Q: What is the target, and where does the binder sit?

A: The target is VapC, a bacterial ribonuclease. A 65-residue minibinder lays two helices across a mostly helical site, with a hydrophobic centre and charged edges. Every structure and outcome here is a prediction; none comes from measurement.

Q: The target sequence is: MKSIVIDASVALKWYLSDEEHGAKALDILESHVTERISLHAPALLEFEVANGLAIAKRRARVGDNDVLKAIEGFVALGIALHPLSPLFQKVLDYTERLNISAYDAAYVALAEALQIQLVTADKRLFDSARKLNFIKWIGQFRV

The starting binder, our first baseline, is: MTAAQLKSIIEMKIADFKEIHRFVMNAEDPDSEETDDGFQKHFRIALEVMELYEEYKAQQAREAQ

Structure prediction before any mutation:
């Protein structure tokens, strides 16, 4: 079974149909549900997804209860969530060396620590980290 | 419903996702009522898929006992 790290830019496309590369993101979801891919992320992913769903609430014309169900359903997907504490030094190193936020650096640091790819649809993160050979753009990723 | 049956339903719903996504992305008028309806439908199917997946995992655990 293949393992990858994903970030909120990928996970939010499962809910928001008007975003580029949505079909690639849905392939990743399908592969997870059918147990062909194991998904990993820093624990902060749940907060980022919840935040993104709360912001998109008006566009989807849904109420707080539907957003809560979406968050609960996301948690139920069983993505392997990792705490920051074992990664702290590497996160700080990547923040400085790549000039990215600690939030973004957590994803990069985890992918390195697990020796697996990070798949991202965040163009800014990809452009900042693209020299690392384990950072993959969603548009070029194949499940 | 068995875990295998739930898994098949989830796969079918994901195929529906991809079709709705294609419709929304290819719409000539992204502000049309039809495009807005497609966006809302996609969001609700996402809720359904996640609920079905939760049920699938619960049923899979029961069948393993």

Does p.Met50Tyr in the binder hurt or help binding?

A: It is predicted to hurt. Met50, in helix 2, nestles among the target's Trp14, Tyr15, Leu29, Gly73 and Leu77. The tyrosine design cannot be placed reliably, so crowding by the rigid ring is only a guess.

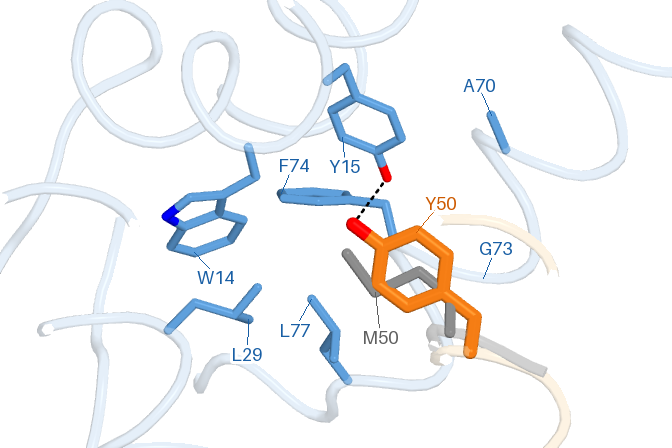
The p.Met50Tyr substitution, old side chain gray and new orange, with target residues including Trp14, Tyr15 and Leu77 in blue. Throughout, dashed lines are the polar contacts of just the one model drawn; the text follows the consensus of the predictions, so the two can differ.

Q: Is binding worse or better with p.Asp36Leu?

A: Far better, as modelled, and this becomes the baseline. In helix 2, Asp36 forms a salt bridge with target Arg61, whereas leucine rests against target Arg59. The binder's Pro30 backbone and Asp31 also engage Arg59, and its Glu33 pairs with Arg61. The gain may come from adding packing while neighbours satisfy both arginines.

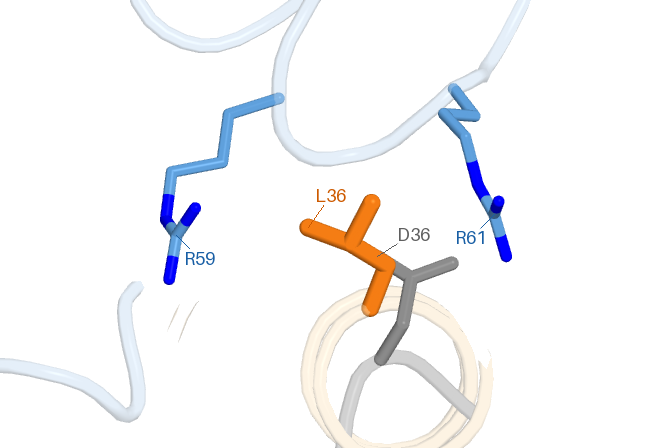
Binder p.Asp36Leu with target Arg59 and Arg61.

Q: Would p.Met50Arg bind any differently from the baseline?

A: Yes, more weakly, by prediction. Of methionine's five target partners, arginine keeps only Gly73, and binder Phe43 loses target Tyr15. A long, charged side chain probably fits this hydrophobic hollow poorly.

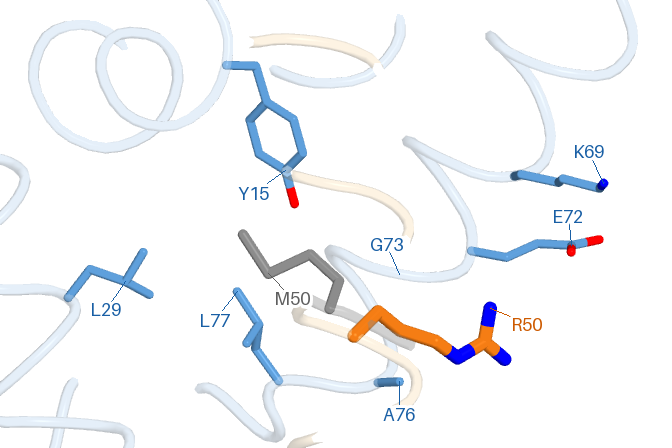
Binder p.Met50Arg with target Tyr15, Leu29, Gly73 and Leu77.

Q: Will the target be bound less tightly after p.Lys18Arg?

A: No, about equally tightly in the model, so lysine stays. In helix 1, both residues touch target Leu26 and pair with Asp27. Arginine adds a salt bridge to target Glu30, while binder Pro30 loses its hydrogen bond. Either positive charge seems to suit this acidic edge.

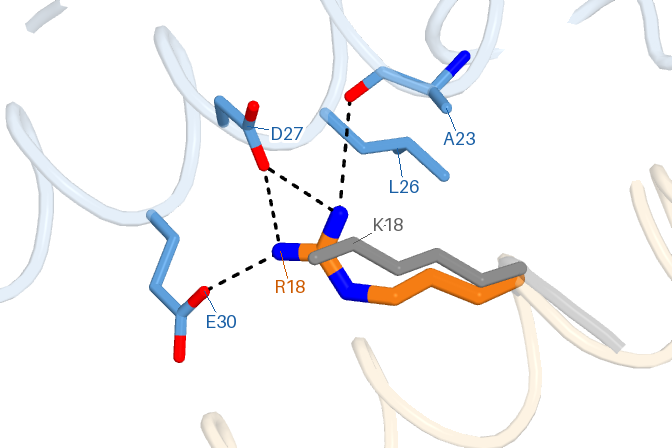
Binder p.Lys18Arg with target Leu26, Asp27 and Glu30.

Q: Is binding preserved in the p.Glu51Leu design?

A: No, predicted binding is reduced. Glu51, in helix 2, only grazes target Lys69, and leucine finds no lasting partner. A loose charge attraction may be lost, but the contacts explain little.

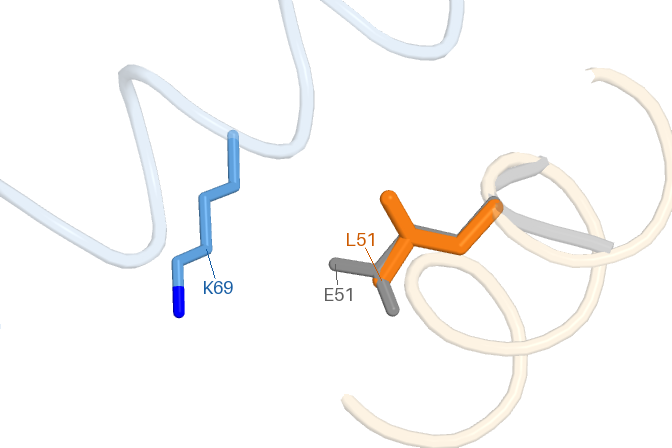
Binder p.Glu51Leu with target Lys69.

Q: Does p.Leu36Val hurt or help?

A: It hurts computed binding. Valine leans on target Arg61 instead of Arg59, and binder Met50 loses target Trp14. The shorter side chain may lack leucine's reach, and a new hydrogen bond from binder Gln40 to the target's Ala60 backbone apparently cannot compensate.

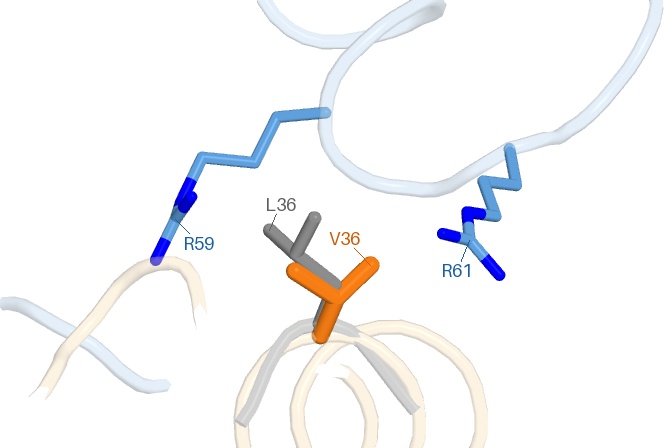
Binder p.Leu36Val with target Arg59 and Arg61.

Q: Is binding worse or better with p.Phe43Leu?

A: Far worse, by prediction. From helix 2, Phe43 reaches into a pocket formed by the target's Tyr15, Leu53, Ala60, Val62 and Ala70. The leucine design has no dependable modelled position; the pocket plausibly needs the larger, flat ring.

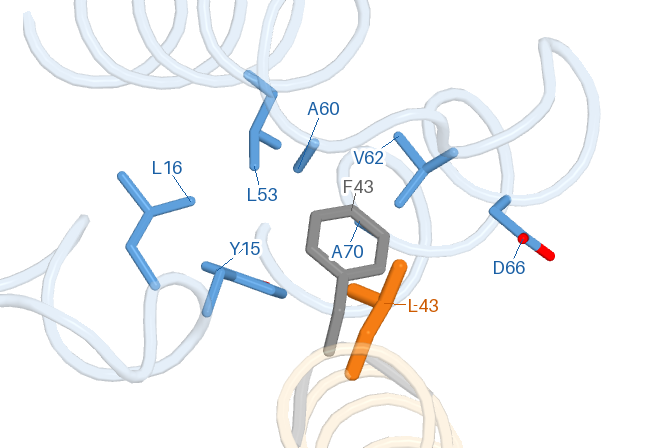
Binder p.Phe43Leu with target Tyr15, Leu53, Ala60 and Val62.

Q: Would p.Met50Ser bind any differently from the baseline?

A: No, essentially no differently in the model, and methionine stays. Like arginine, serine retains only target Gly73. That suggests the trouble with tyrosine and arginine is accommodating bulk or charge, rather than losing methionine's contacts.

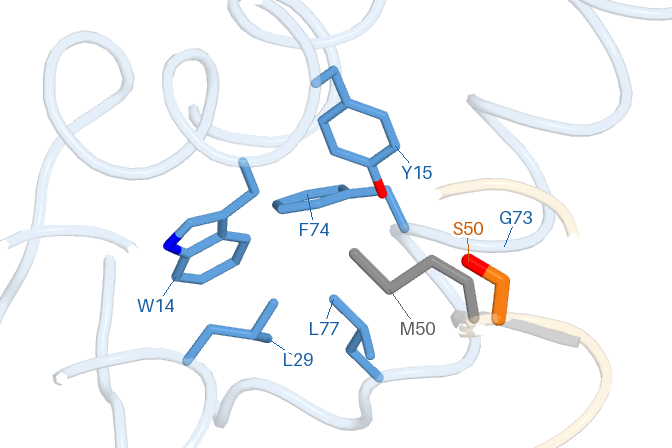
Binder p.Met50Ser with target Trp14, Tyr15 and Gly73.

Q: Will the target be bound less tightly after p.Asp37Ile?

A: Yes, less tightly, as computed. In the baseline, Asp37 of helix 2 forms a salt bridge with target Arg61, while isoleucine makes no consistent contact. Losing that charge pair is the likely cost.

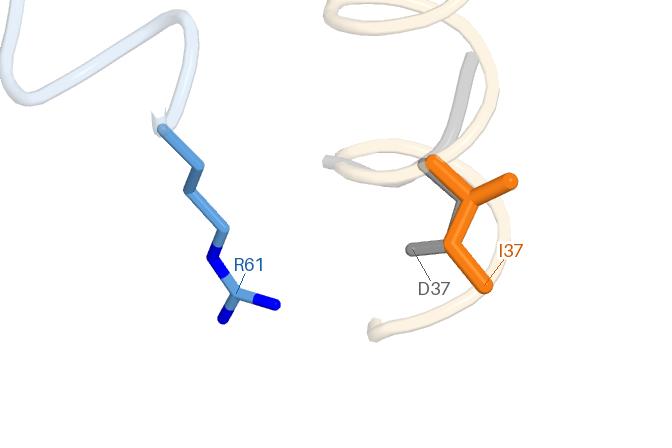
Binder p.Asp37Ile with target Arg61.

Q: Is binding preserved with p.His42Val?

A: Yes, it is predicted to be essentially preserved, and histidine stays. His42, in helix 2, hydrogen-bonds to the target's Tyr15 backbone and lies against Tyr15 and Ser17. Valine keeps only Ser17, but binder Phe17 gains contact with target Trp14 and Tyr15, perhaps compensating.

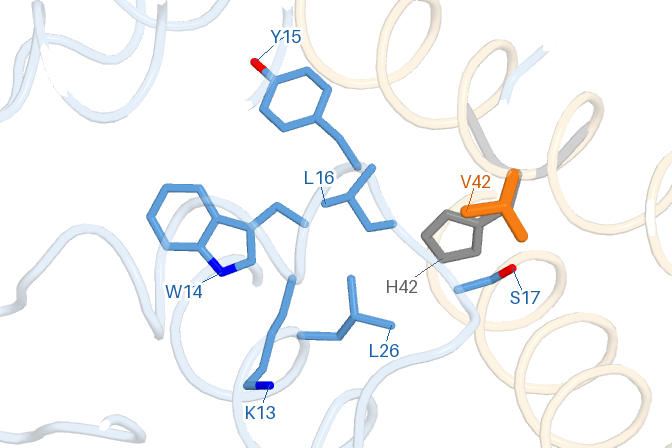
Binder p.His42Val with target Trp14, Tyr15 and Ser17.

Q: Does p.His42Leu hurt or help?

A: It hurts greatly in the prediction. Leucine lacks the hydrogen bond and merely brushes target Tyr15 and Ser17, while binder Val24 loses target Ser17 and Asp18. Since valine manages without that bond, leucine's shape may be disturbing the fit along this target loop.

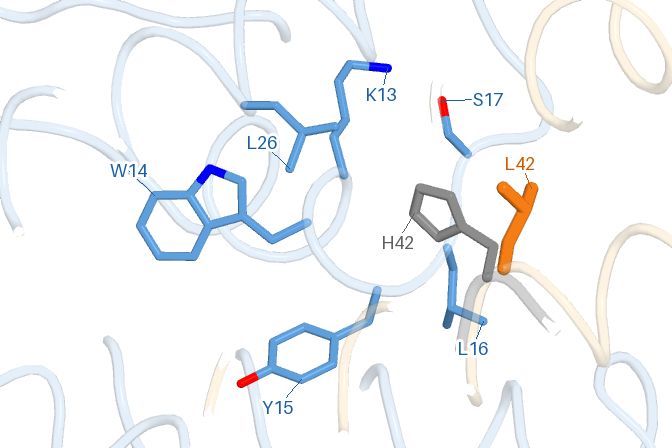
Binder p.His42Leu with target Tyr15 and Ser17.

Q: Is binding worse or better with p.Phe43Ile?

A: Far worse, as modelled. No trustworthy placement emerges, so the new contacts are unknown. As with leucine, hydrophobicity alone seems unable to replace the ring between target Tyr15 and Val62.

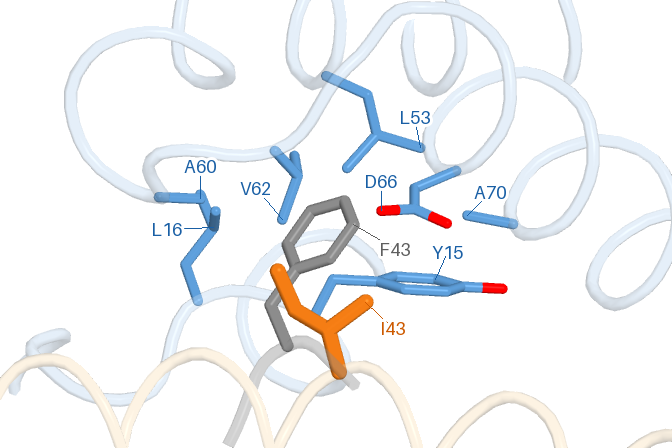
Binder p.Phe43Ile with target Tyr15, Leu53, Ala60 and Val62.

Q: Would p.Glu11Leu bind any differently from the baseline?

A: Yes, more strongly, by prediction, and it joins p.Asp36Leu in the baseline. Glu11, in helix 1, touches target Thr34 but sits near the similarly charged Glu30. Leucine covers target Val33 and Thr34, and binder Tyr53 gains a hydrogen bond to target His32. Relieved repulsion and added packing may both contribute.

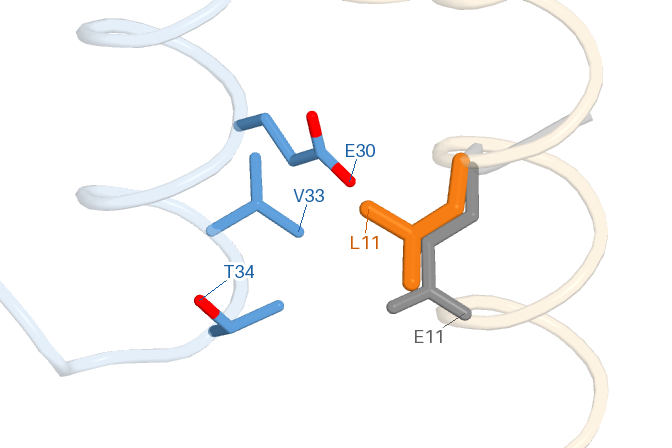
Binder p.Glu11Leu with target Glu30, Val33 and Thr34.

Q: Will the target be bound less tightly after p.Phe43Val?

A: Yes, far less tightly in the model. Phe43 now touches target Leu16 as well as its five earlier partners, whereas valine reaches only Ala60, presumably leaving most of the pocket empty.

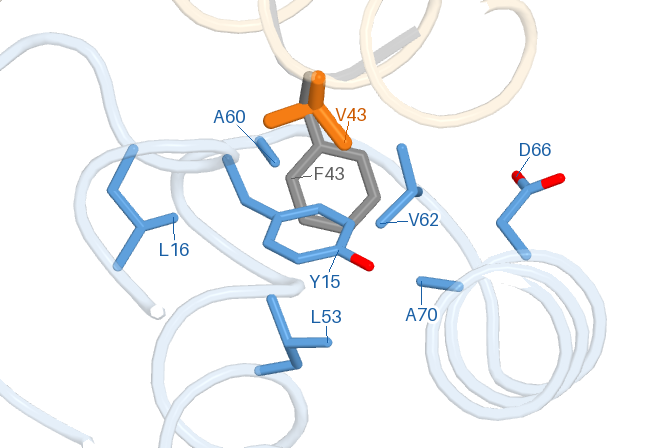
Binder p.Phe43Val with target Tyr15, Leu16, Leu53 and Ala60.

Q: Is binding preserved in the p.Phe17Leu design?

A: Preserved and greatly improved, as computed, so this substitution enters the baseline. Both side chains meet target Leu26 from helix 1. Nearby, binder Lys18 gains a salt bridge to target Glu30, and binder His21 gains a hydrogen bond to the target's Gly22 backbone and contact with Ala23, although binder Leu36 leaves target Arg59. The smaller residue may let helix 1 settle more closely.

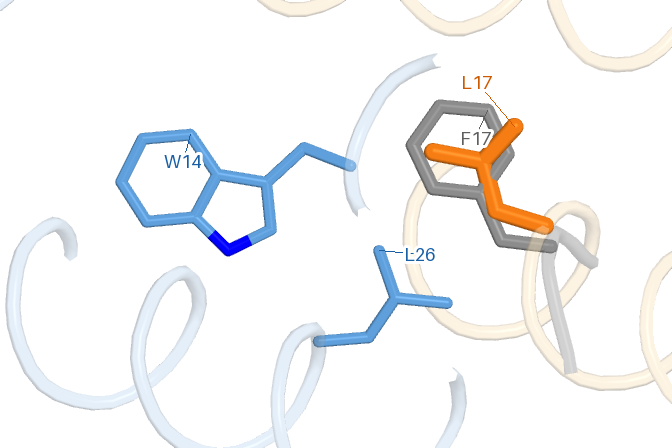
Binder p.Phe17Leu with target Trp14 and Leu26.

Q: Does p.Phe39Ile hurt or help?

A: Neither, by prediction, so phenylalanine stays. From helix 2, isoleucine keeps the target's Asp18, Arg59 and Ala60 but loses Leu16. A ring appears dispensable here.

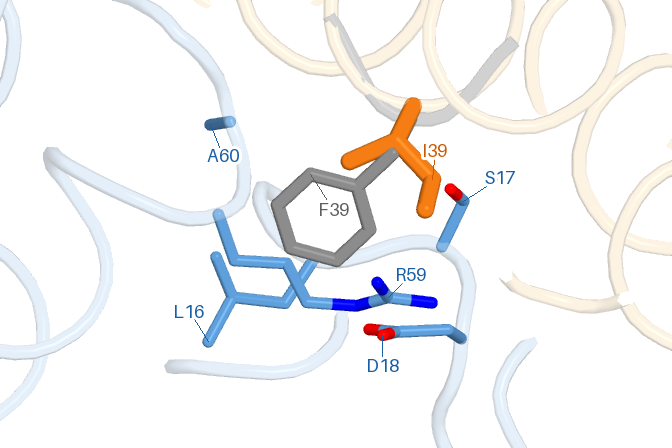
Binder p.Phe39Ile with target Leu16, Asp18, Arg59 and Ala60.

Q: Is binding worse or better with p.Leu47Ile?

A: Neither; computed binding is about unchanged, and leucine stays. Both residues lie against target Asp66 and Ala70 from helix 2, with isoleucine adding Lys69. This surface seems to accept either branching pattern.

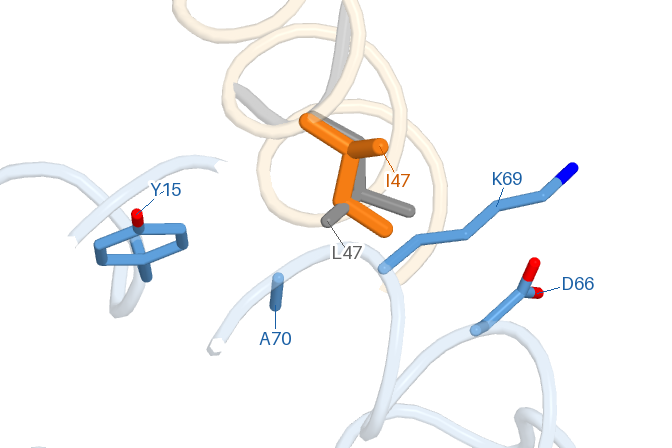
Binder p.Leu47Ile with target Asp66, Lys69 and Ala70.

Q: Which design ranks highest overall?

A: The one combining p.Glu11Leu, p.Phe17Leu and p.Asp36Leu, which is predicted to bind far better than the start.

Its sequence is: MTAAQLKSIILMKIADLKEIHRFVMNAEDPDSEETLDGFQKHFRIALEVMELYEEYKAQQAREAQ

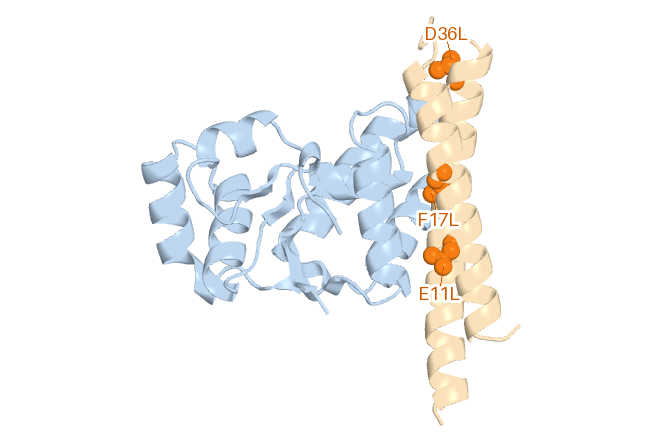
The final complex, target pale blue and binder pale orange, with side chains that differ from the start as orange spheres.

Q: What does this target want from a binder?

A: The predictions favor phenylalanine at binder position 43, filling the pocket beside target Tyr15. They favor leucine at 11, beside target Glu30 and Thr34; at 17, against target Leu26; and at 36, near the target's arginines. Charge pairing suits the edges, with binder Asp37 facing target Arg61 and lysine or arginine at 18 facing target Asp27 and Glu30.

There is latitude for isoleucine at 39 or 47, valine at 42 and serine at 50, each taken singly. The predictions argue against smaller aliphatic residues at 43, leucine at 42, valine at 36, tyrosine or arginine at 50, and hydrophobic replacements for the binder's Asp37 or Glu51.